# Side-chain substitutions in a minibinder for a Butyrivibrio WXG100 protein

A helical surface that mixes leucines and tyrosines with charged side chains poses a double problem: a binder must cover the nonpolar groups without stranding the polar ones away from water. The surface here belongs to a WXG100 family type VII secretion target from an unclassified Butyrivibrio, and the sequence may be one domain of that protein. All structures and binding effects below are model predictions, not experimental findings.

Target sequence: MKFNYQQTMQQAQNLEQLASDLRSKTKPAIGGVKDNLNAAWTGDSGKAFIRFLGEVESDMDAKAKYLKNVSDYLKKTAKKIKQAEEAAKRSAAGIS

Starting 88-residue binder: MSERGERAAEELLEWVEDDEELRERVEGVLEAIRNAEALGNEPPRMPAADVAILVVFTRSPEYLPVFASLPEDEQERVIRRLRRRFRF

Predicted structure:
């Protein structure tokens, strides 16, 4: 199937939404759990879990950035292709 | 990270395939990444298992408080078991 502008733009929006959800939902939830753990749980077990949450948080930030970059690429490229398709249609219709 | 950690991600992909809403979201992300690659994007694809992990955590963040209540040894064992359960 040919390039589909609407589908590509929707894909880009879906990627951006996922990246936003990782940062707006998951990251604050991690922060909240870390705060509660520090207040309620001391010793080596609490430190190990905080370390794990830090690894999850860092990994999710990197992956969110990746998804946003793919989204930006899709949007930018989709607009370029649509412009080229419109130019090609004008050339094909230049008889009129 | 052990070989078992990498395999838990593959199991997550299978679990997502059993949940229609999760499966559709994962497939949509993978299709978008493949579309970008086909359009000339150079960064390597995010593995399907990583996509599955991200989608699951955005859908089911309740797993995080459960870990807060466990001792360190149990926390690490639960992490290994979840990775194993979500991989194969």
């Amino acid at each position: 199937m040919k390039f589909n502008y609407q589908q590509t733009m929707q894909q880009a929006q879906n990627l951006e939404q996922l990246a936003s959800d990782l940062r707006s939902k998951t990251k604050p939830a991690i922060g909240g759990v870390k705060d509660n753990l520090n207040a309620a749980w001391t010793g080596d077990s609490g430190k190990a879990f905080i370390r794990f949450l830090g690894e999850v948080e860092s990994d999710m930030d990197a992956k969110a950035k990746y998804l946003k970059n793919v989204s930006d690429y899709l949007k930018k490229t989709a607009k370029k292709i649509k412009q080229a398709e419109e130019a090609a249609k004008r050339s094909a219709a230049g008889i009129s | 990270m052990s070989e078992r950690g990498e395999r838990a991600a593959e199991e997550l992909l299978e679990w997502v395939e059993d949940d229609e809403e999760l499966r559709e979201r994962v497939e949509g992300v993978l299709e978008a990444i493949r579309n970008a690659e086909a359009l000339g994007n150079e960064p390597p694809r995010m593995p399907a298992a990583d996509v599955a992990i991200l989608v699951v955590f955005t859908r089911s963040p309740e797993y995080l408080p459960v870990f807060a209540s466990l001792p360190e040894d149990e926390q690490e064992r639960v992490i290994r078991r979840l990775r194993r359960r979500f991989r194969f």

In the starting model, the binder's helix 2 and the following loop run along target Q11, L15, Y66, Y73 and L74. Its helix 3 meets target L18, L22, M60 and K63, while helices 4 and 5 reach the region around target I30 and F52. Every substitution is made in the binder, on the best design so far.

## Step 1. A36L/A68P

What A36L/A68P does to predicted binding is weaken it severely. Binder A36, in helix 2, lies against target L74, and binder A68, in helix 4, against target F49. The variant cannot be placed reliably on the target. Leucine adds bulk and proline removes a backbone NH from a helix, so either could be responsible.

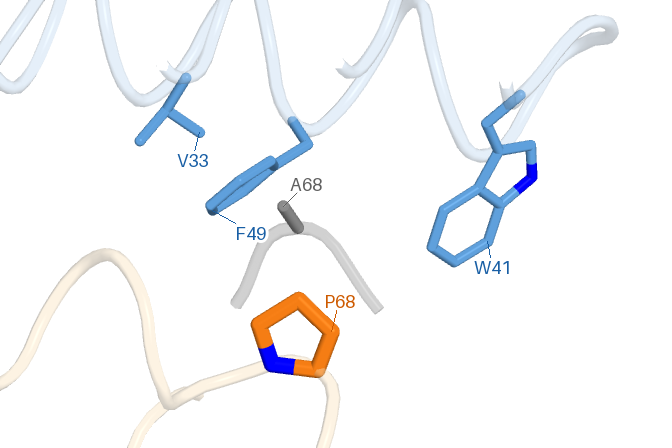
A68P superposed on the earlier pose near target V33, W41 and F49, with the old side chain gray, the new one orange and target residues blue. In every panel, a dashed line is a polar contact in that particular model; the description keeps to bonds found in a majority of the models.

## Step 2. N41W

The N41W variant is predicted to bind more strongly than the starting design. The original loop asparagine touches target Y73 and makes a backbone hydrogen bond to it. Tryptophan keeps both interactions and extends across target Y66, N69 and V70, probably because its broad ring can cover a largely nonpolar patch that asparagine cannot span. Elsewhere, binder L39 picks up target F3, while binder L64 and F67 leave target A29 and F52, respectively. N41W is carried forward.

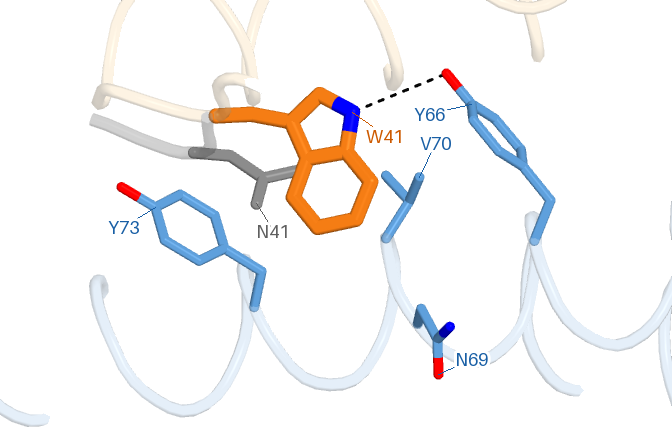
N41W with target Y66, N69, V70 and Y73.

## Step 3. A36I

Modelling A36I shows that it hurts binding badly. The alanine's contact with target L74 gives way to a complex with no dependable arrangement. Isoleucine branches right beside the backbone, and the likely explanation is that it does not fit where a methyl group sits between binder helix 2 and the target.

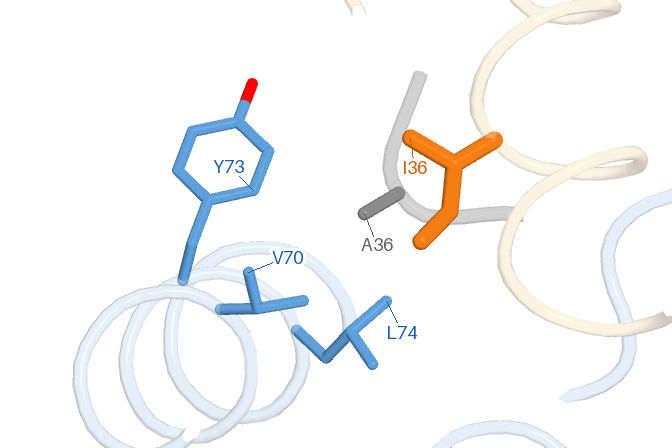
A36I superposed on the earlier pose near target V70, Y73 and L74.

## Step 4. G40I/T58M

The binder with G40I/T58M is a far weaker predicted hit than the best design so far. Binder G40, in the loop, makes a backbone hydrogen bond to target Y73, and binder T58, in helix 3, rests against target L18, D21 and L22. No convincing complex emerges after the change. Isoleucine could restrict the loop or methionine could crowd its neighbours; this step cannot separate the two.

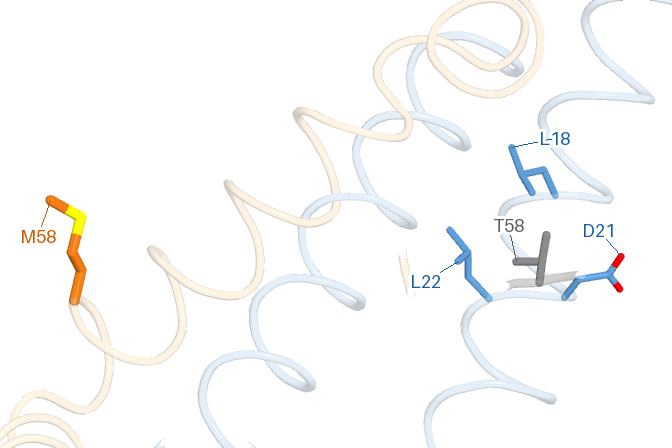
T58M superposed on the earlier pose near target L18, D21 and L22.

## Step 5. T58N

With T58N in place, predicted binding is about the same as for the best design so far. Asparagine keeps the threonine's contact with target L18, gives up target D21 and L22, and forms a hydrogen bond to target T26. The new polar interaction may offset the lost packing. The substitution is not kept.

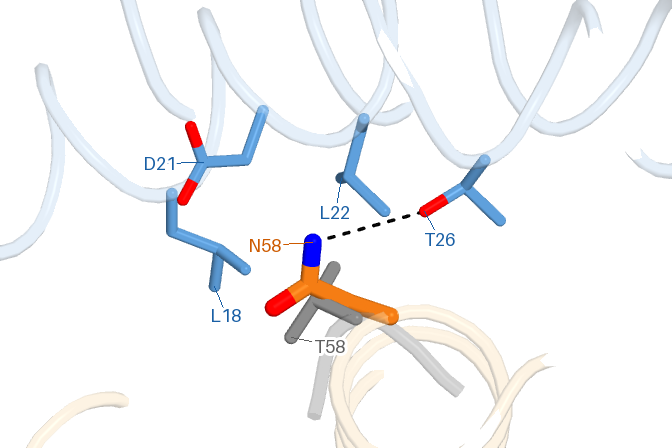
T58N with target L18, D21, L22 and T26.

## Step 6. R45K/F57W

R45K/F57W leaves predicted binding essentially as it is. At binder loop position 45, lysine only grazes target Y66, as arginine does. In helix 3, F57 only brushes target T26, whereas tryptophan reaches target I30, and binder V29 also gains target L18. The added nonpolar contact brings no clear benefit, and neither substitution is retained.

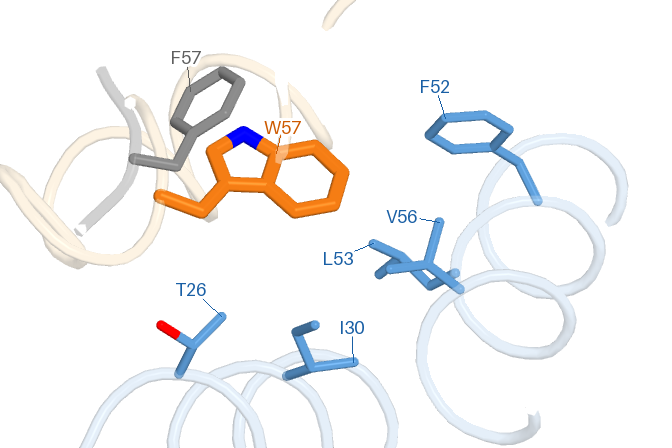
F57W with target T26, I30, F52, L53 and V56.

## Step 7. E31S

For the E31S variant, computed binding is on par with the best design so far. The glutamate, in binder helix 2, lies against target M1, while the shorter serine merely skims target Q11. Neither the negative charge nor the contact with the target's N-terminus appears to matter much. The design keeps E31.

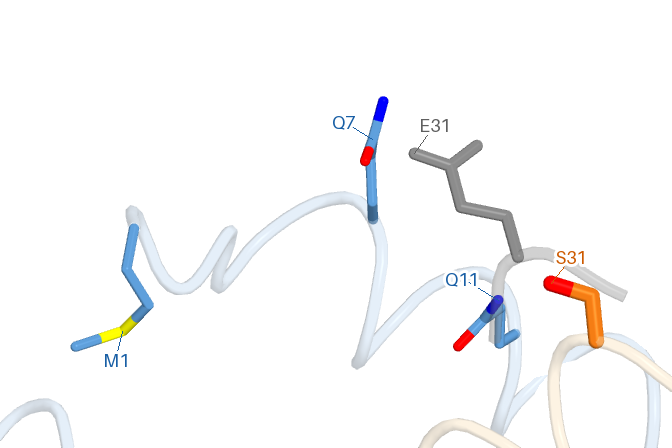
E31S with target M1, Q7 and Q11.

## Step 8. A36L

Evaluated on its own, A36L sharply reduces predicted binding. Where alanine fits against target L74, leucine leaves the binder without a well-defined placement. This substitution could therefore have been enough to cause the loss in step 1, although that does not clear A68P. Leucine is comfortable in helices, so its result, together with that of isoleucine, suggests a shortage of room.

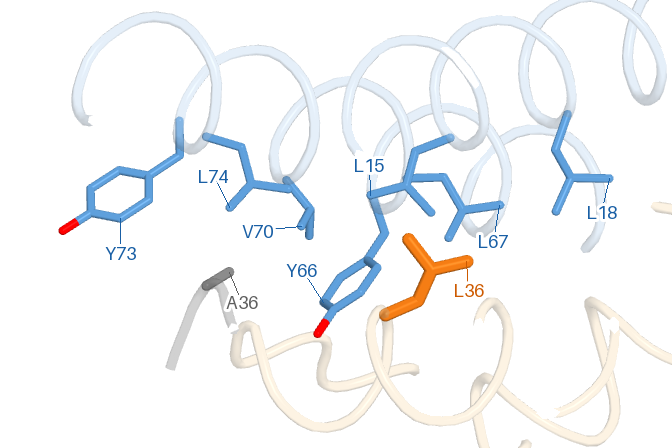
A36L superposed on the earlier pose near target L15, L18, Y66, L67, V70, Y73 and L74.

## Step 9. A32E/L54F

The A32E/L54F binder is predicted to be much weaker than the best design so far. Binder A32, one helical turn from A36, nestles against target Q11 and L15, and binder L54, in helix 3, lies among target L22, M60 and K63. The variant has no trustworthy bound structure. Glutamate may push a charge against a leucine, and phenylalanine may be too wide for its site, but their effects are not separated.

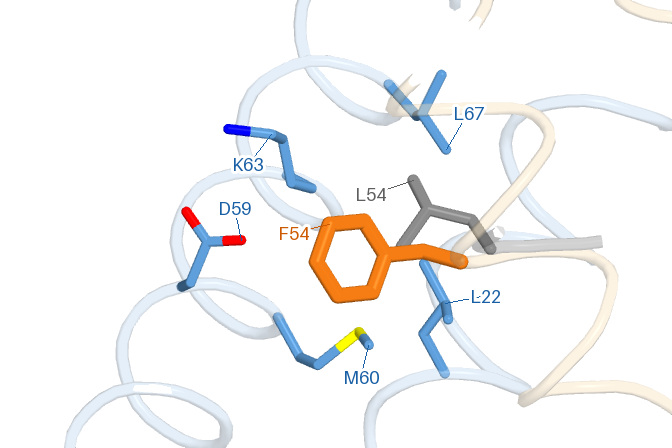
L54F superposed on the earlier pose near target L22, D59, M60, K63 and L67.

## Step 10. M46H/L54I

With M46H/L54I in place, binding is expected to be weaker than for the best design so far. Binder M46, in the loop, lies across target K63, Y66 and L67 and makes a backbone hydrogen bond to Y66. Histidine holds no lasting contact, and the backbone bond from binder P44 to target Y66 also disappears. Isoleucine at binder position 54 retains target L22 and K63 but loses M60. The loosened loop is a plausible cause, though either substitution may contribute.

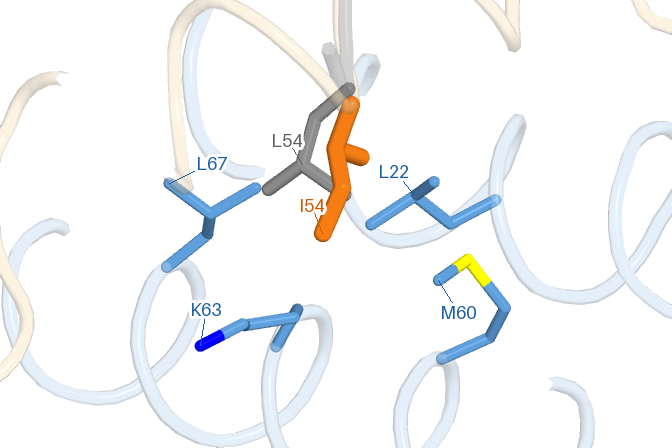
L54I with target L22, M60, K63 and L67.

## Step 11. R45P

R45P makes little difference to predicted binding. Proline, like arginine, has only glancing contact with target Y66, and the binder loop seems to accept its constrained backbone. Farther away, binder P65 gains target I30 and binder A68 gains target V56, without a net advantage. R45P is set aside.

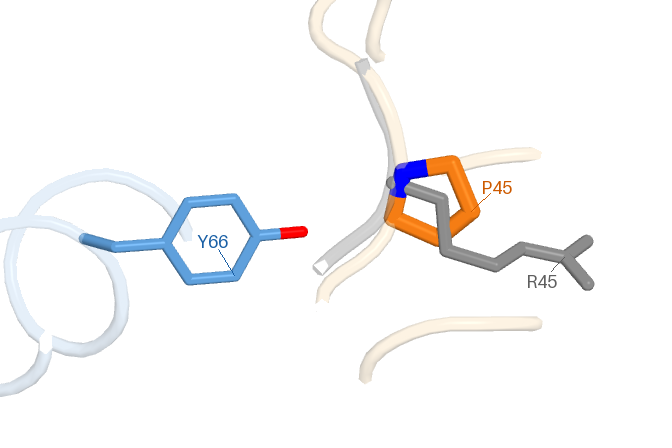
R45P beside target Y66.

## Step 12. A36G/L39Y

The A36G/L39Y variant has far weaker computed binding than the best design so far. Binder L39, at the end of helix 2, touches target F3 and T77 and makes a backbone hydrogen bond to target Y73. The model finds no secure position for the variant. Glycine cannot crowd the interface, but it removes the methyl group that meets target L74 and tends to loosen helices. Tyrosine, for its part, may be too large, so the cause remains open.

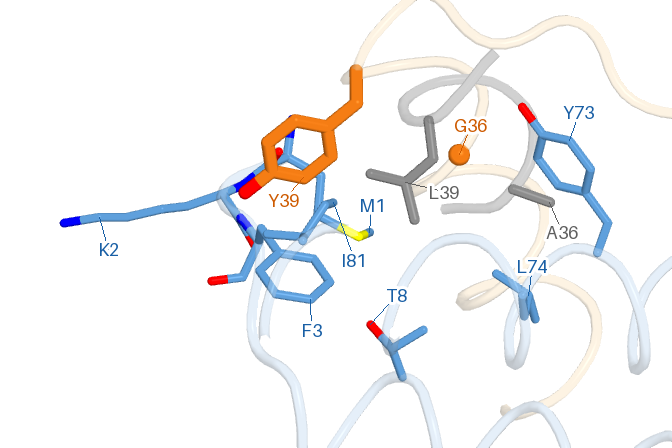
L39Y and A36G superposed on the earlier pose near target M1, K2, F3, T8, Y73, L74 and I81.

## Step 13. G40V/R45H

Modelled binding suffers heavily with G40V/R45H, and the position of the binder becomes uncertain. Beforehand, binder G40 is hydrogen-bonded through its backbone to target Y73, while binder R45 hardly meets target Y66. Since position 45 tolerates lysine and proline, suspicion falls on the valine, as it may on the isoleucine of step 4. Glycine can adopt backbone angles that are costly for branched residues, although neither replacement is tested alone.

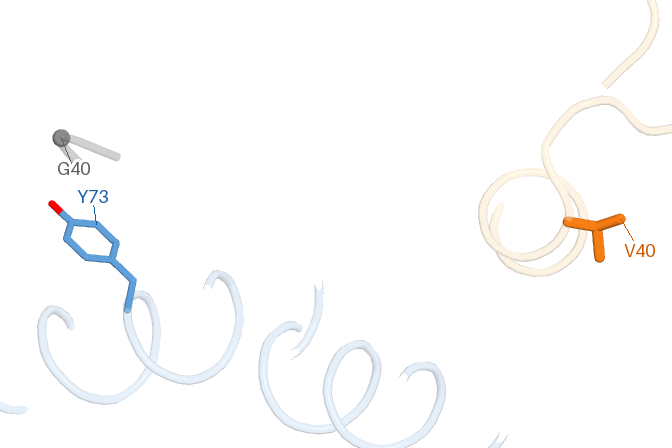
G40V superposed on the earlier pose beside target Y73.

## Step 14. E31R/A36P

The binder carrying E31R/A36P is a much poorer predicted hit than the best design so far. The contacts of binder E31 with target M1 and of binder A36 with target L74 give way to an unresolved complex. Proline could distort helix 2 just where it meets the target. That seems the likelier cause, given that position 31 accepts serine, but the charge reversal is present as well.

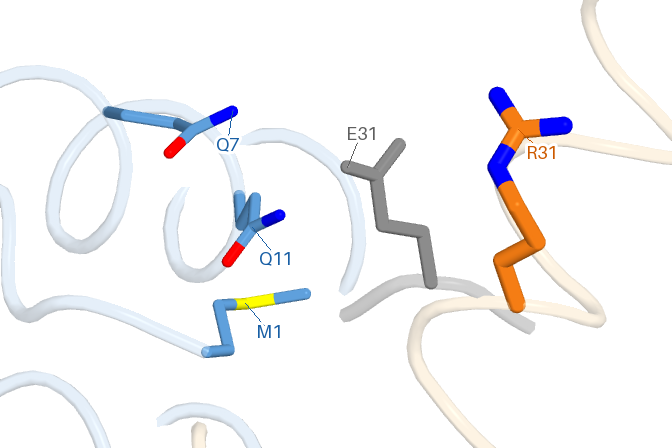
E31R superposed on the earlier pose near target M1, Q7 and Q11.

## Step 15. M46F

With M46F in place, predicted binding is weaker than for the best design so far. Phenylalanine still touches target K63, Y66 and L67, but the backbone hydrogen bond to Y66 is lost. So is the salt bridge from binder D50 to target K63, while binder V29 gains target L18. A flexible methionine may fill this site while letting the loop lie close, which the rings of phenylalanine and histidine seem less able to do.

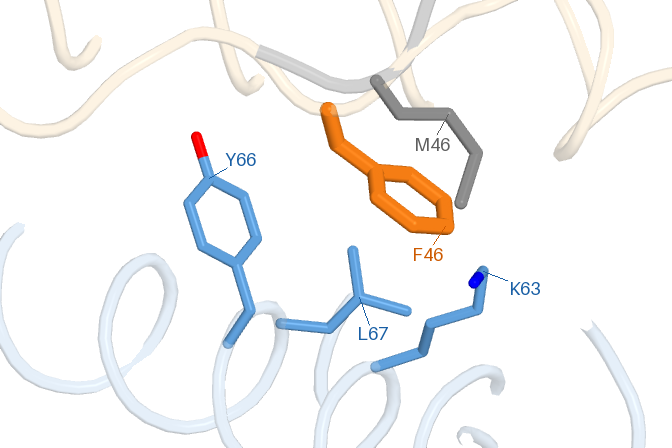
M46F with target K63, Y66 and L67, the earlier binder superposed on the new pose.

## Step 16. L54M

L54M leaves computed binding about where it is. Methionine keeps the leucine's contacts with target L22 and K63 and drops the one with target M60, which suggests that a flexible nonpolar chain of similar size is adequate. Isoleucine loses the same contact in step 10, adding indirect support for M46H as the larger problem there. Leucine stays.

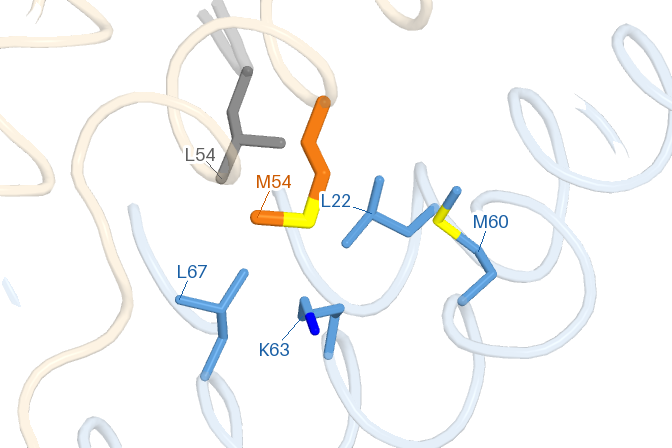
L54M with target L22, M60, K63 and L67.

## Step 17. A32H

The A32H variant is expected to bind far more weakly than the best design so far. Alanine sits against target Q11 and L15, whereas histidine yields no credible docked arrangement. A polar ring is probably too bulky for this closely fitted face of binder helix 2. The same constraint could apply to the glutamate in step 9.

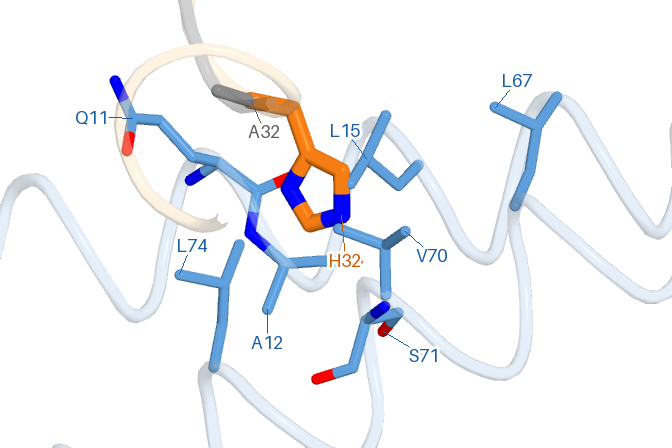
A32H superposed on the earlier pose near target Q11, A12, L15, L67, V70, S71 and L74.

## Step 18. E31R

Evaluated alone, E31R neither helps nor hurts predicted binding appreciably. Arginine gives up the glutamate's contact with target M1 and, like serine, only grazes target Q11. This binder position thus appears indifferent to charge, which points to A36P as the source of the loss in step 14. E31R is not adopted.

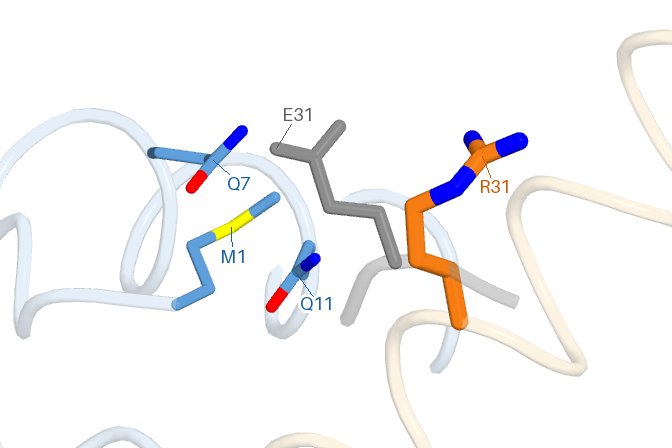
E31R with target M1, Q7 and Q11.

## Step 19. E27R/E62L

The binder with E27R/E62L is a far stronger predicted hit than the best design so far. Position 27, in binder helix 2, has no persistent target contact as either glutamate or arginine. Binder E62, in helix 4, has none either, but leucine there settles against target A29 and V33, a nonpolar patch that should suit it better than a carboxylate.

The rest of the interface adjusts. Binder V29 moves from target L15 to L18, binder N35 packs against target Q11, and binder P65 gains target I30, while binder L39 loses target F3 and binder W41 loses target Y66. The leucine offers the more direct explanation, but neither substitution is isolated, and E27R could act through charge or helix stability. Both are carried forward.

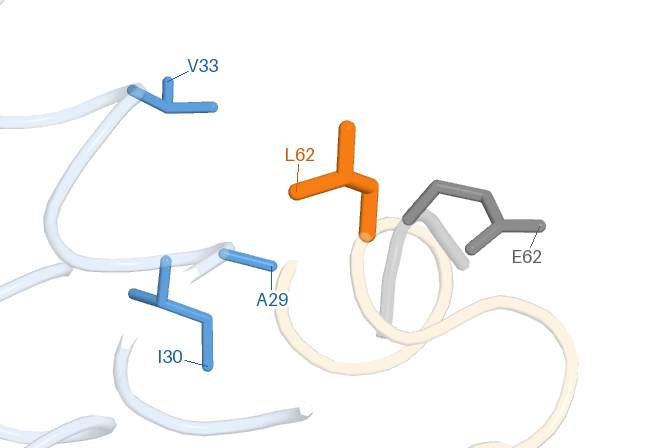
E62L with target A29, I30 and V33, the earlier binder superposed on the new pose.

## The final design and what the target favors

The best design overall is E27R/N41W/E62L. It is predicted to bind far better than the starting design, and its interface is modelled with confidence.

Final sequence: MSERGERAAEELLEWVEDDEELRERVRGVLEAIRNAEALGWEPPRMPAADVAILVVFTRSPLYLPVFASLPEDEQERVIRRLRRRFRF

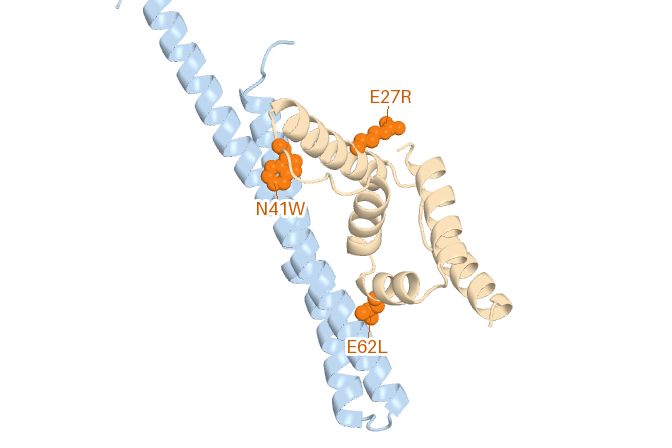
The final complex, with the target pale blue, the binder pale orange and side chains that differ from the start shown as orange spheres.

The predictions favor a close-fitting helix 2, with alanine at binder positions 32 and 36 facing target Q11, L15 and L74. Nearby, binder N35 hydrogen-bonds to target T8 and Q11, and binder R25 pairs with target D21. In the loop, they favor a broad aromatic at binder position 41 over target N69, V70 and Y73, and methionine at 46 over target K63, Y66 and L67, with the backbone hydrogen bonds to both tyrosines intact. Binder position 54 suits leucine or methionine against target L22 and K63. Leucine at binder position 62, introduced together with arginine at 27, extends nonpolar coverage to target A29 and V33.

The models argue against larger side chains at binder positions 32 and 36, proline at 36 and rings at 46. Glycine is the safer choice at 40, although that evidence comes only from paired substitutions. Binder positions 31 and 45 tolerate varied side chains, but none of those tried offers a predicted gain.